# Reading the interface between a minibinder and a STAS domain protein

The target is a STAS domain-containing protein from Planctomycetia, and the sequence used here may be just one domain of it. Its binding site is mostly helical, with a few loop residues, and combines leucines and isoleucines with polar and charged side chains.

Target sequence: MSSDADLTNEFFQVKRHGDVAVIVPSPQVEDLPETLLQPAAELVLAPLKEDPPNQIIVDLSAVSYFGSAFITFLLRCHHLLNSRGSELVLAGVNPNIRELLRITNLEMYWALYDTAAEAISALGSAD

Starting minibinder, 79 residues: NSEEERRKEYLREIIEVIIEYLEDLPENPEARYYKKEFEEMLRTGDLEEEELRKMTTEMLDGVNKYEREKARKEKGEGN

Predicted complex (target, then binder):
């Protein structure tokens, strides 16, 4: 029937721009049970482990909240970047998500921007 | 009170997913150590936001340091 790759496409979009990967979770991630989120997340992360980018931006602008299981996905992204000496970047973090990051103190480890465009600009600023 | 109970249940949920992250790092001794620490927090049942923040910070600092030292050692020692 459906392949595991199809599940990944429904819940995450990944766009590569050279050494930067932009991961865009869709709103459907908000209601995804943990048993489906982890496999979908692994399908996204596996290619990034094989060909690691220098930077990952997770664009959360389409997500109003996420279940705590989504924190595991962010920590996995963090782990991949930590071995390369890079920080995880989040964009589009609303107050609900920011509160979760505060409770876990994760906001002290990651760079936060209002939009993905601002994050991209900060990573490669030009005149 | 019910607000306090709701808050503690949320903290418990967060701790459980942190444990799942640490289970993905079985070769990291810091991850194994802090997994047990988070499990103990669940067992005591008296969850506080300040303790969760502190433990998460200690965990990430330790896990990250081990991974960076492992990478440096594999490059620097050559053997």
């Amino acid at each position: 029937m459906s392949s595991d790759a199809d599940l990944t496409n429904e819940f995450f979009q990944v766009k590569r721009h050279g050494d930067v990967a932009v991961i865009v979770p869709s709103p459907q991630v908000e209601d995804l049970p943990e048993t489906l989120l982890q496999p979908a997340a692994e399908l996204v992360l596996a290619p990034l482990k094989e060909d690691p980018p220098n930077q990952i931006i997770v664009d959360l602008s389409a997500v109003s909240y996420f279940g705590s299981a989504f924190i595991t996905f962010l920590l996995r992204c963090h782990h991949l970047l930590n071995s390369r000496g890079s920080e995880l970047v989040l964009a589009g973090v609303n107050p609900n998500i920011r509160e979760l990051l505060r409770i876990t103190n994760l906001e002290m480890y990651w760079a936060l921007y209002d939009t993905a465009a601002e994050a991209i600009s900060a990573l490669g600023s030009a005149d | 009170n019910s607000e306090e109970e709701r808050r503690k249940e949320y903290l418990r949920e967060i701790i459980e997913v942190i444990i799942e992250y640490l289970e993905d790092l079985p070769e990291n001794p810091e991850a194994r150590y802090y997994k047990k620490e988070f499990e103990e927090m669940l067992r005591t049942g008296d969850l506080e936001e300040e303790e969760l923040r502190k433990m998460t910070t200690e965990m990430l600092d330790g896990v990250n340091k081990y991974e960076r030292e492992k990478a440096r050692k594999e490059k620097g020692e050559g053997n």

All structures and binding effects described here are predicted by computer, and none is an experimental observation.

The binder meets the target mainly through two helices. Helix 1 runs from the target's Leu100 past Ser68 and Ile71 to Arg76 and His79. Helix 3 reaches from the target's Arg102 and Ile103 past Tyr109 to Asn82. Each trial makes one edit to the reference, meaning the best design so far, and is judged against it. Edits always refer to binder positions.

## Helix 3 beside the target's His79 and Tyr109

Trial 1 makes the edit E67M, and the modelled interaction gets weaker. The binder's Glu67 rests against the target's His79. Methionine does the same, and binder Leu60 even gains a contact with target Leu106. Since the packing survives, the cost may lie in giving up glutamate's negative charge.

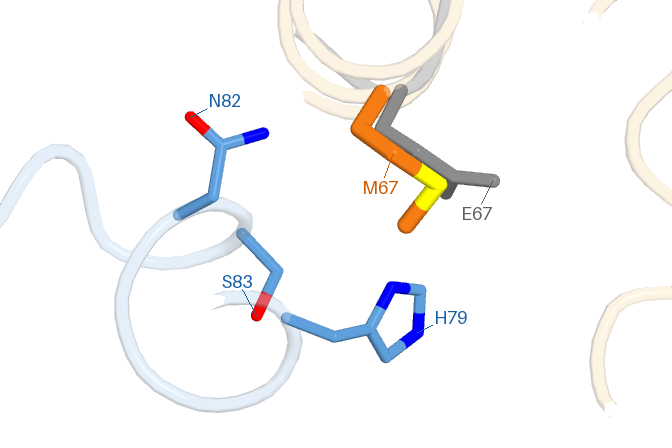
E67M near the target's His79, Asn82 and Ser83, with the old side chain in gray, the new one in orange and target residues in blue. The close-ups each come from a single predicted structure, whose polar contacts are dashed; some don't hold up in repeat predictions, and the text doesn't count them.

In trial 2, D61L is inferior by the score. The binder's Asp61 forms a hydrogen bond with the target's Tyr109, whereas leucine has no polar group to offer and only grazes that residue. Binder Tyr10 also loses touch with target Leu100. The likely lesson is that a nonpolar side chain with so little contact cannot make up for the hydrogen bond.

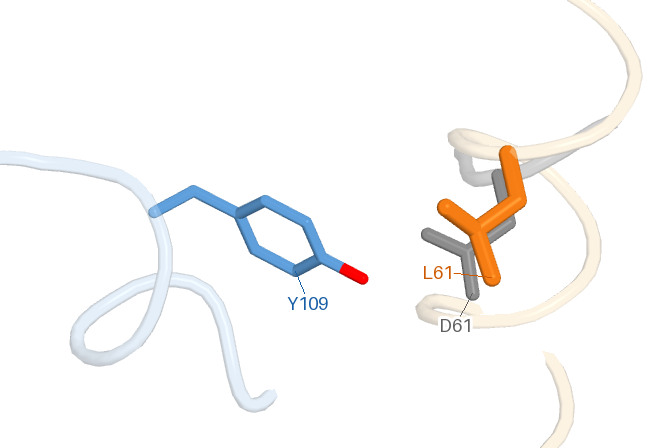
D61L beside the target's Tyr109.

## Helix 1 from the target's Leu100 to Arg76

With I14W in trial 3, the modelled interaction becomes far weaker. The binder's Ile14 lies against the target's Leu100, a natural pairing of aliphatic side chains. The tryptophan variant yields no reliable bound arrangement, so its contacts cannot be read. Plausibly, the large, rigid ring does not fit the available space.

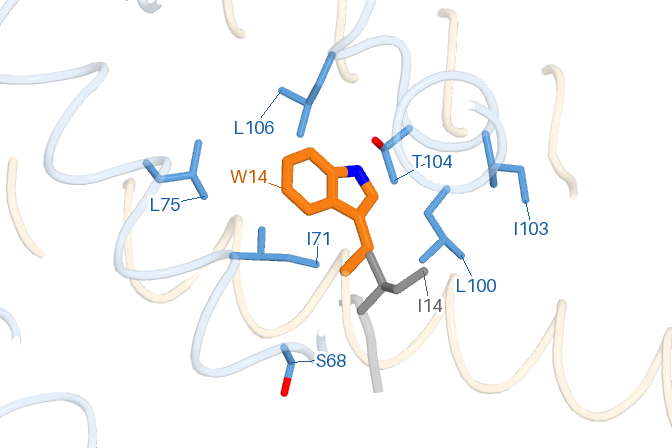
I14W among target residues including Ile71, Leu75, Leu100 and Thr104.

D24M, trial 4, leaves the score about level. The binder's Asp24 forms a salt bridge with the target's Arg76, while methionine lies against both Arg76 and the target's Thr72. The added packing may offset the lost charge pair. Asp24 stays in the reference.

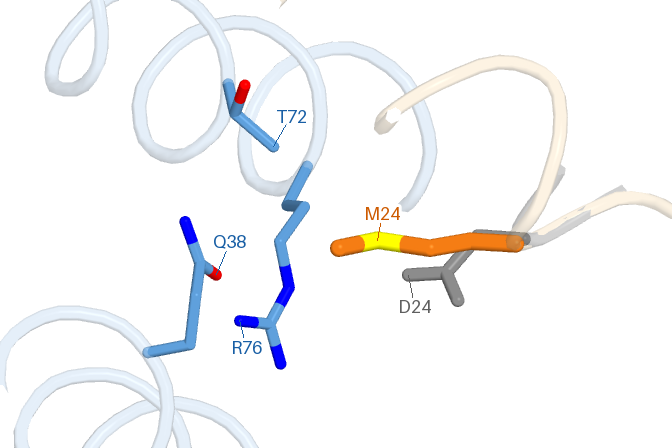
D24M with the target's Gln38, Thr72 and Arg76.

## Along helix 3, from the target's Ile103 to its histidines

The calculation disfavors L52D in trial 5. The binder's Leu52 only brushes the target's Ile103, and aspartate makes similarly marginal contact with Ile103 and Thr104. Other binder residues shift: Ile14 trades target Leu100 for Ser68, Thr56 leaves target Thr104, and Arg53 gains a backbone hydrogen bond to target Asn105. A charge beside this largely nonpolar patch may unsettle the packing around it.

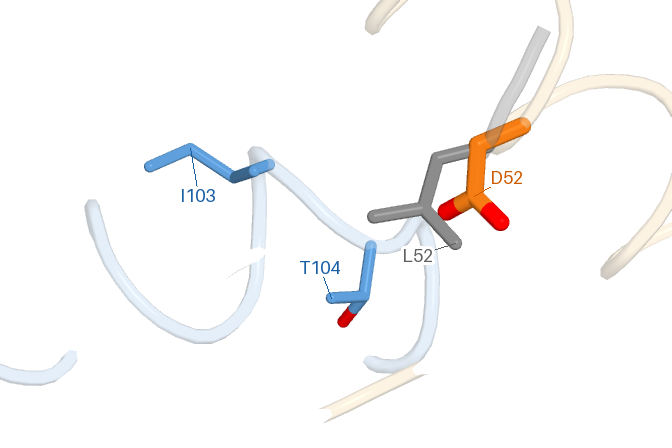
L52D next to the target's Ile103 and Thr104.

Trial 6 tries E49D, which is inferior by the score. Either acid forms a salt bridge with the target's Arg102 and sits near its like-charged Glu99, but only glutamate also leans on the target's Ile103. Aspartate is one methylene shorter, which suggests that reach matters here even when the charge is preserved.

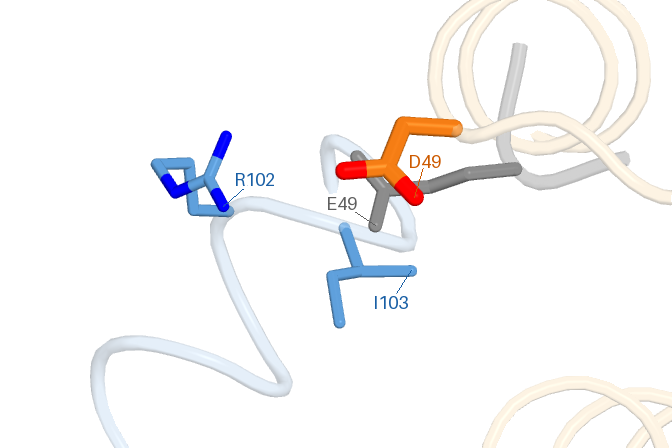
E49D alongside the target's Arg102 and Ile103.

E67K, in trial 7, is heavily disfavored by the calculation. Lysine keeps the contact with the target's His79, adds hydrogen bonds to its side chain and backbone, and touches target Ser83. However, the binder's Asn64 and Arg68 both lose hydrogen bonds to the target's Asn82. Together with E67M, this suggests that position 67 prefers a negative charge: a neutral replacement hurts, and a positive one hurts much more, despite its new local bonds.

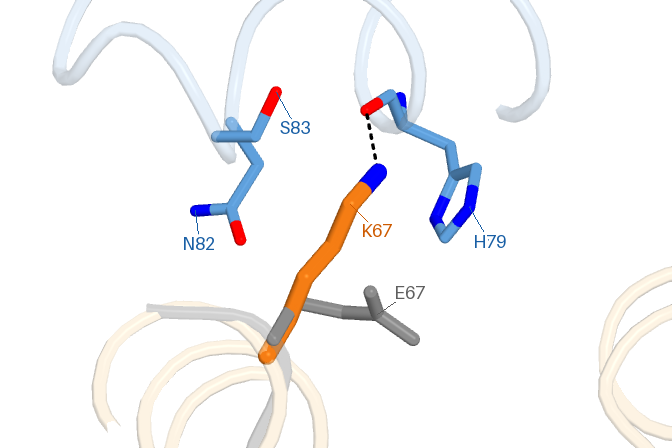
E67K with the target's His79, Asn82 and Ser83.

Trial 8 introduces L60M, and the modelled interaction gets stronger. Where the binder's Leu60 touches the target's Tyr109, methionine reaches its Leu75, His78 and Leu106 as well. Binder Asp61 also settles against target Tyr109, and binder Ala71 against target Ser83. The longer, unbranched side chain probably follows this mostly hydrophobic surface better than forked leucine can. The L60M design becomes the reference.

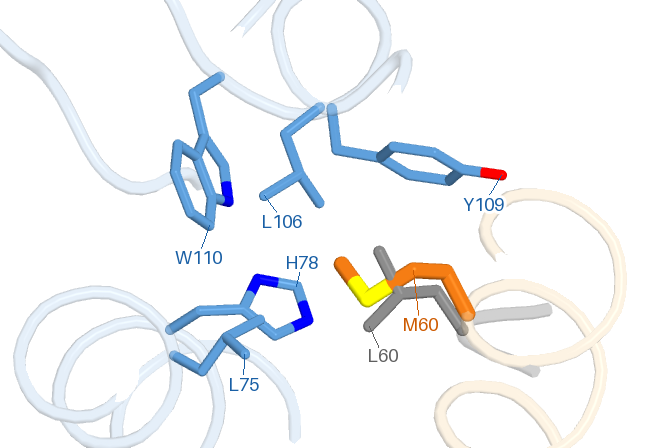
L60M among the target's Leu75, His78, Leu106, Tyr109 and Trp110.

## The binder's N-terminus and helices 1 and 2

N1S makes no appreciable difference to the score in trial 9. Neither asparagine nor serine holds a lasting contact with the target from this end of the chain, and the edit is not kept.

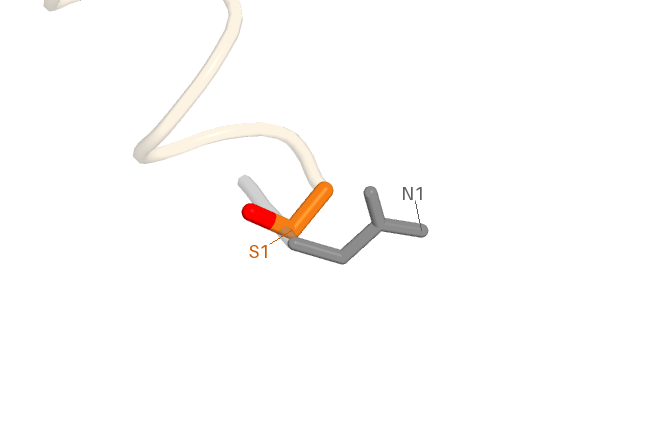
N1S, with no target residue close enough to draw.

In trial 10, V17G is superior by the score. The binder's Val17 presses against the target's Ser68 and Ile71, and its backbone forms a hydrogen bond with target Thr72. Glycine retains only that bond. Nearby, binder Glu20 gains a hydrogen bond to target Gln38 and a contact with Thr72, while binder Leu11 takes over from Tyr10 against target Ile103.

Glycine usually makes a helix less stable, but removing the branched valine may let this one sit more comfortably on the target, to the benefit of its other side chains. The reference now carries L60M+V17G.

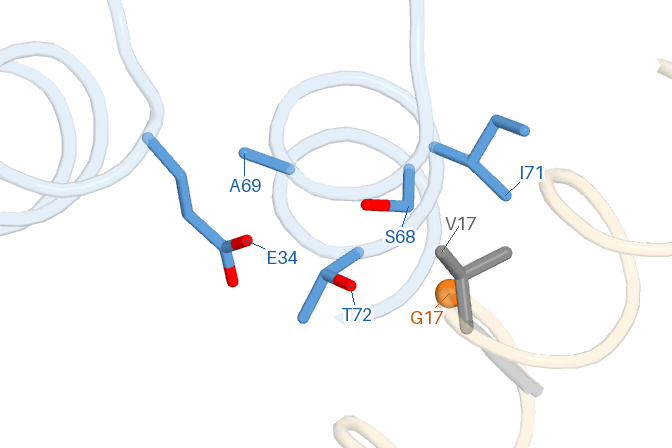
V17G facing the target's Glu34, Ser68, Ala69, Ile71 and Thr72.

Trial 11 repeats N1S on this new reference, and the modelled interaction is essentially unchanged. Position 1 still has no stable partner. Elsewhere, binder Thr56 gains target Leu106, binder Leu25 leaves target His79, and binder Arg7 loses both its salt bridge to target Glu99 and its proximity to the like-charged Arg102. No direct contact explains these shifts, and Asn1 stays.

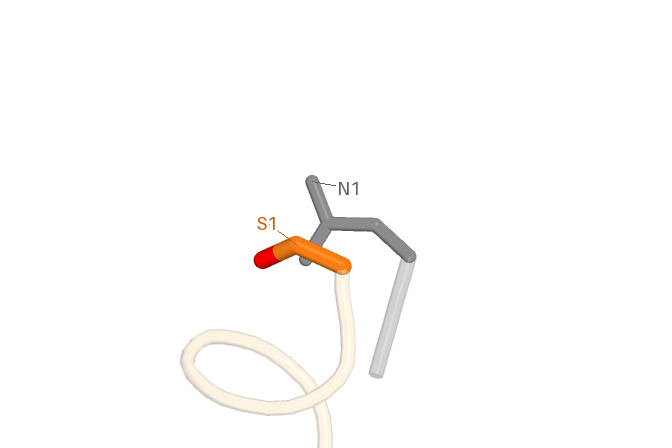
N1S with the old binder laid onto the new pose and no target residue near enough to show.

The calculation is indifferent to K36R in trial 12. This helix 2 position keeps its positive charge, and neither residue engages the target consistently. Binder Tyr10 picks up a contact with the target's Ile103 and a hydrogen bond to the backbone of its Asn96, without a clear benefit. The reference keeps Lys36.

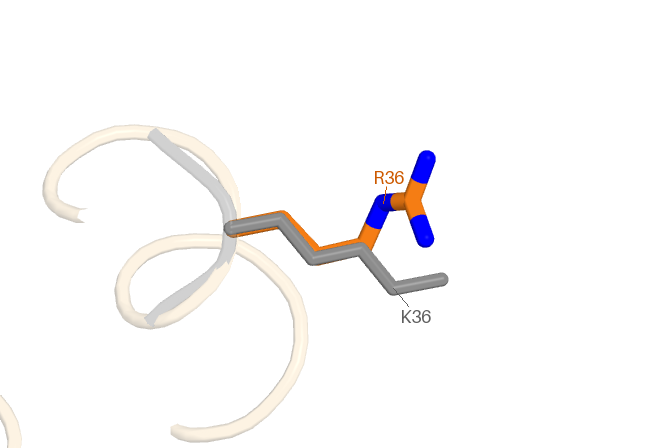
K36R, with no target residue within drawing distance.

## Around the target's Arg76 and Asn105

Trial 13, D24Y, scores about the same as the reference. Tyrosine replaces the salt bridge to the target's Arg76 with a hydrogen bond and lies against both Arg76 and target Thr72. Binder Glu20 loses its own salt bridge to that arginine. As with methionine, new packing seems to balance lost charge pairing, and Asp24 remains.

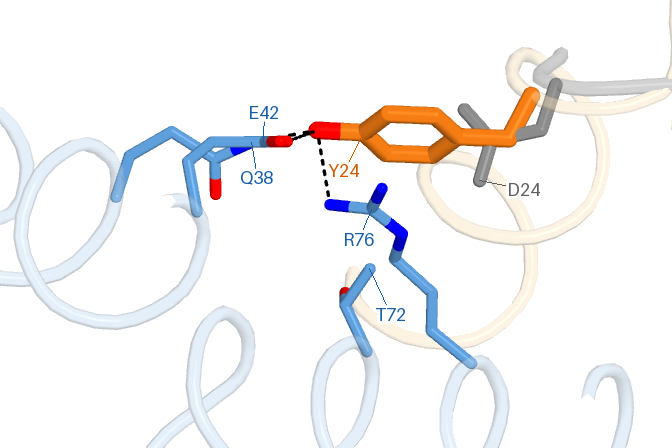
D24Y near the target's Gln38, Glu42, Thr72 and Arg76.

With T57L in trial 14, the modelled interaction holds roughly steady. The binder's Thr57 has a side-chain hydrogen bond to the target's Asn105. Leucine instead rests against Asn105 and target Tyr109, preserving the backbone hydrogen bond to the latter. Binder Ile14 gains target Ile103 and the backbone of binder Arg53 bonds to Asn105, but binder Asp61 loses its packing against Tyr109. The exchange appears even, and the edit is not carried forward.

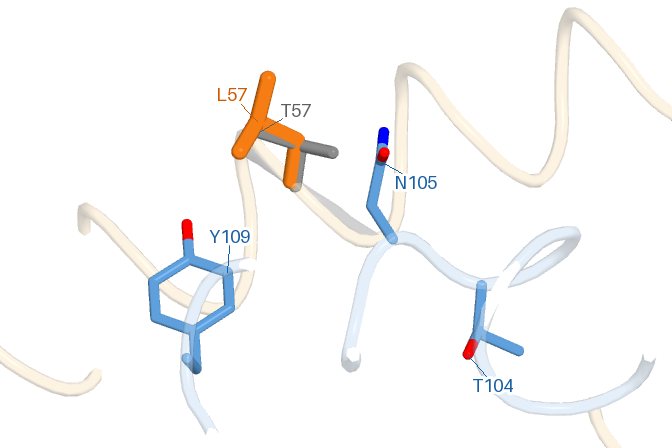
T57L beside the target's Thr104, Asn105 and Tyr109.

Y21F is neither favored nor disfavored by the calculation in trial 15. Both rings lie against the target's Leu75, Arg76 and His79, which suggests that the ring supplies the contact and the hydroxyl adds little. The binder retains Tyr21.

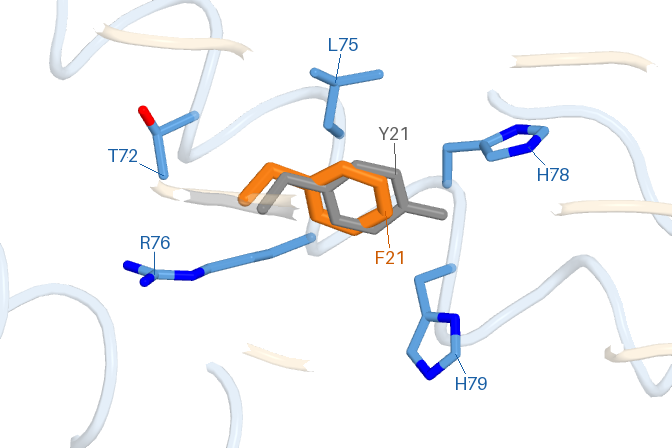
Y21F with target residues including Leu75, Arg76 and His79.

Trial 16 makes the edit R53T, and the score hardly moves. The binder's Arg53 forms hydrogen bonds with the target's Asn105 and Arg102 backbone, while touching Ile103 and Asn105. Threonine still touches Asn105 but bonds to the backbone of Ile103. Binder Tyr10 gains a contact with Ile103 and a hydrogen bond to the target's Leu100 backbone, while binder Leu25 leaves target His79. The two polar arrangements seem comparable, and Arg53 stays.

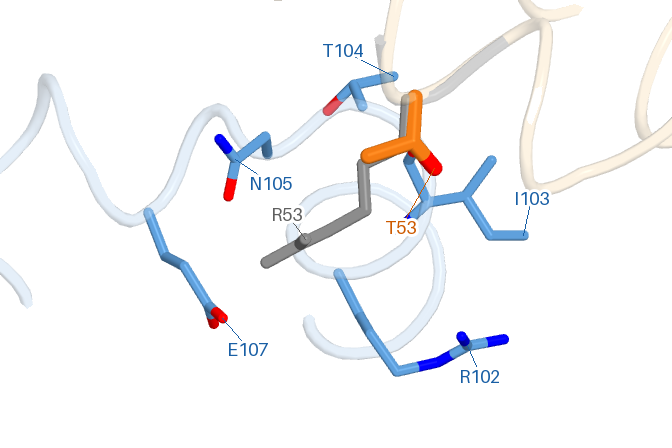
R53T by the target's Arg102, Ile103, Thr104 and Asn105.

## The whole interface

The best design in the series carries L60M+V17G. It is far superior to the starting design by the score, and its interface is predicted with confidence.

Final sequence: NSEEERRKEYLREIIEGIIEYLEDLPENPEARYYKKEFEEMLRTGDLEEEELRKMTTEMMDGVNKYEREKARKEKGEGN

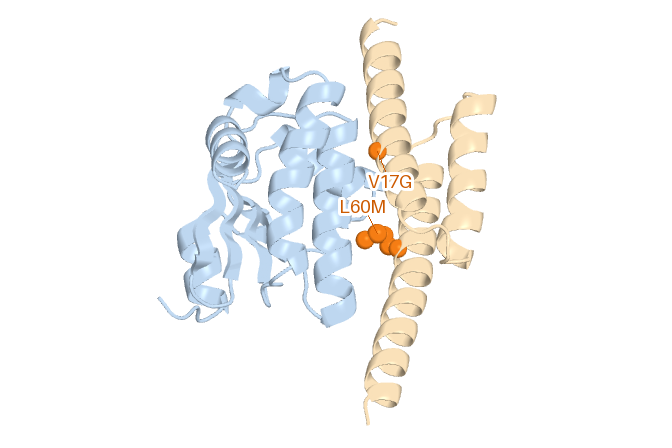
The final complex, with the target in pale blue, the binder in pale orange and the changes from the start, L60M+V17G, as orange spheres.

On binder helix 3, the predictions favor a flexible hydrophobic methionine at position 60, reaching the target's Leu75, His78, Leu106 and Tyr109. Around it they favor acids: Glu49, long enough to meet both target Arg102 and Ile103; Asp61, bonded to target Tyr109; and Glu67, beside target His79. On helix 1, they favor glycine over valine at position 17 and a moderately sized aliphatic residue, isoleucine, at 14.

Other binder positions allow a choice. Either aromatic ring tested serves at 21, and the substitutions tried at 24, 53 and 57 exchange contacts with little predicted effect. The predictions argue against shortening the acid at 49, placing an acid at 52, or making 61 or 67 nonpolar, and most strongly against a bulky tryptophan at 14 or a positively charged lysine at 67.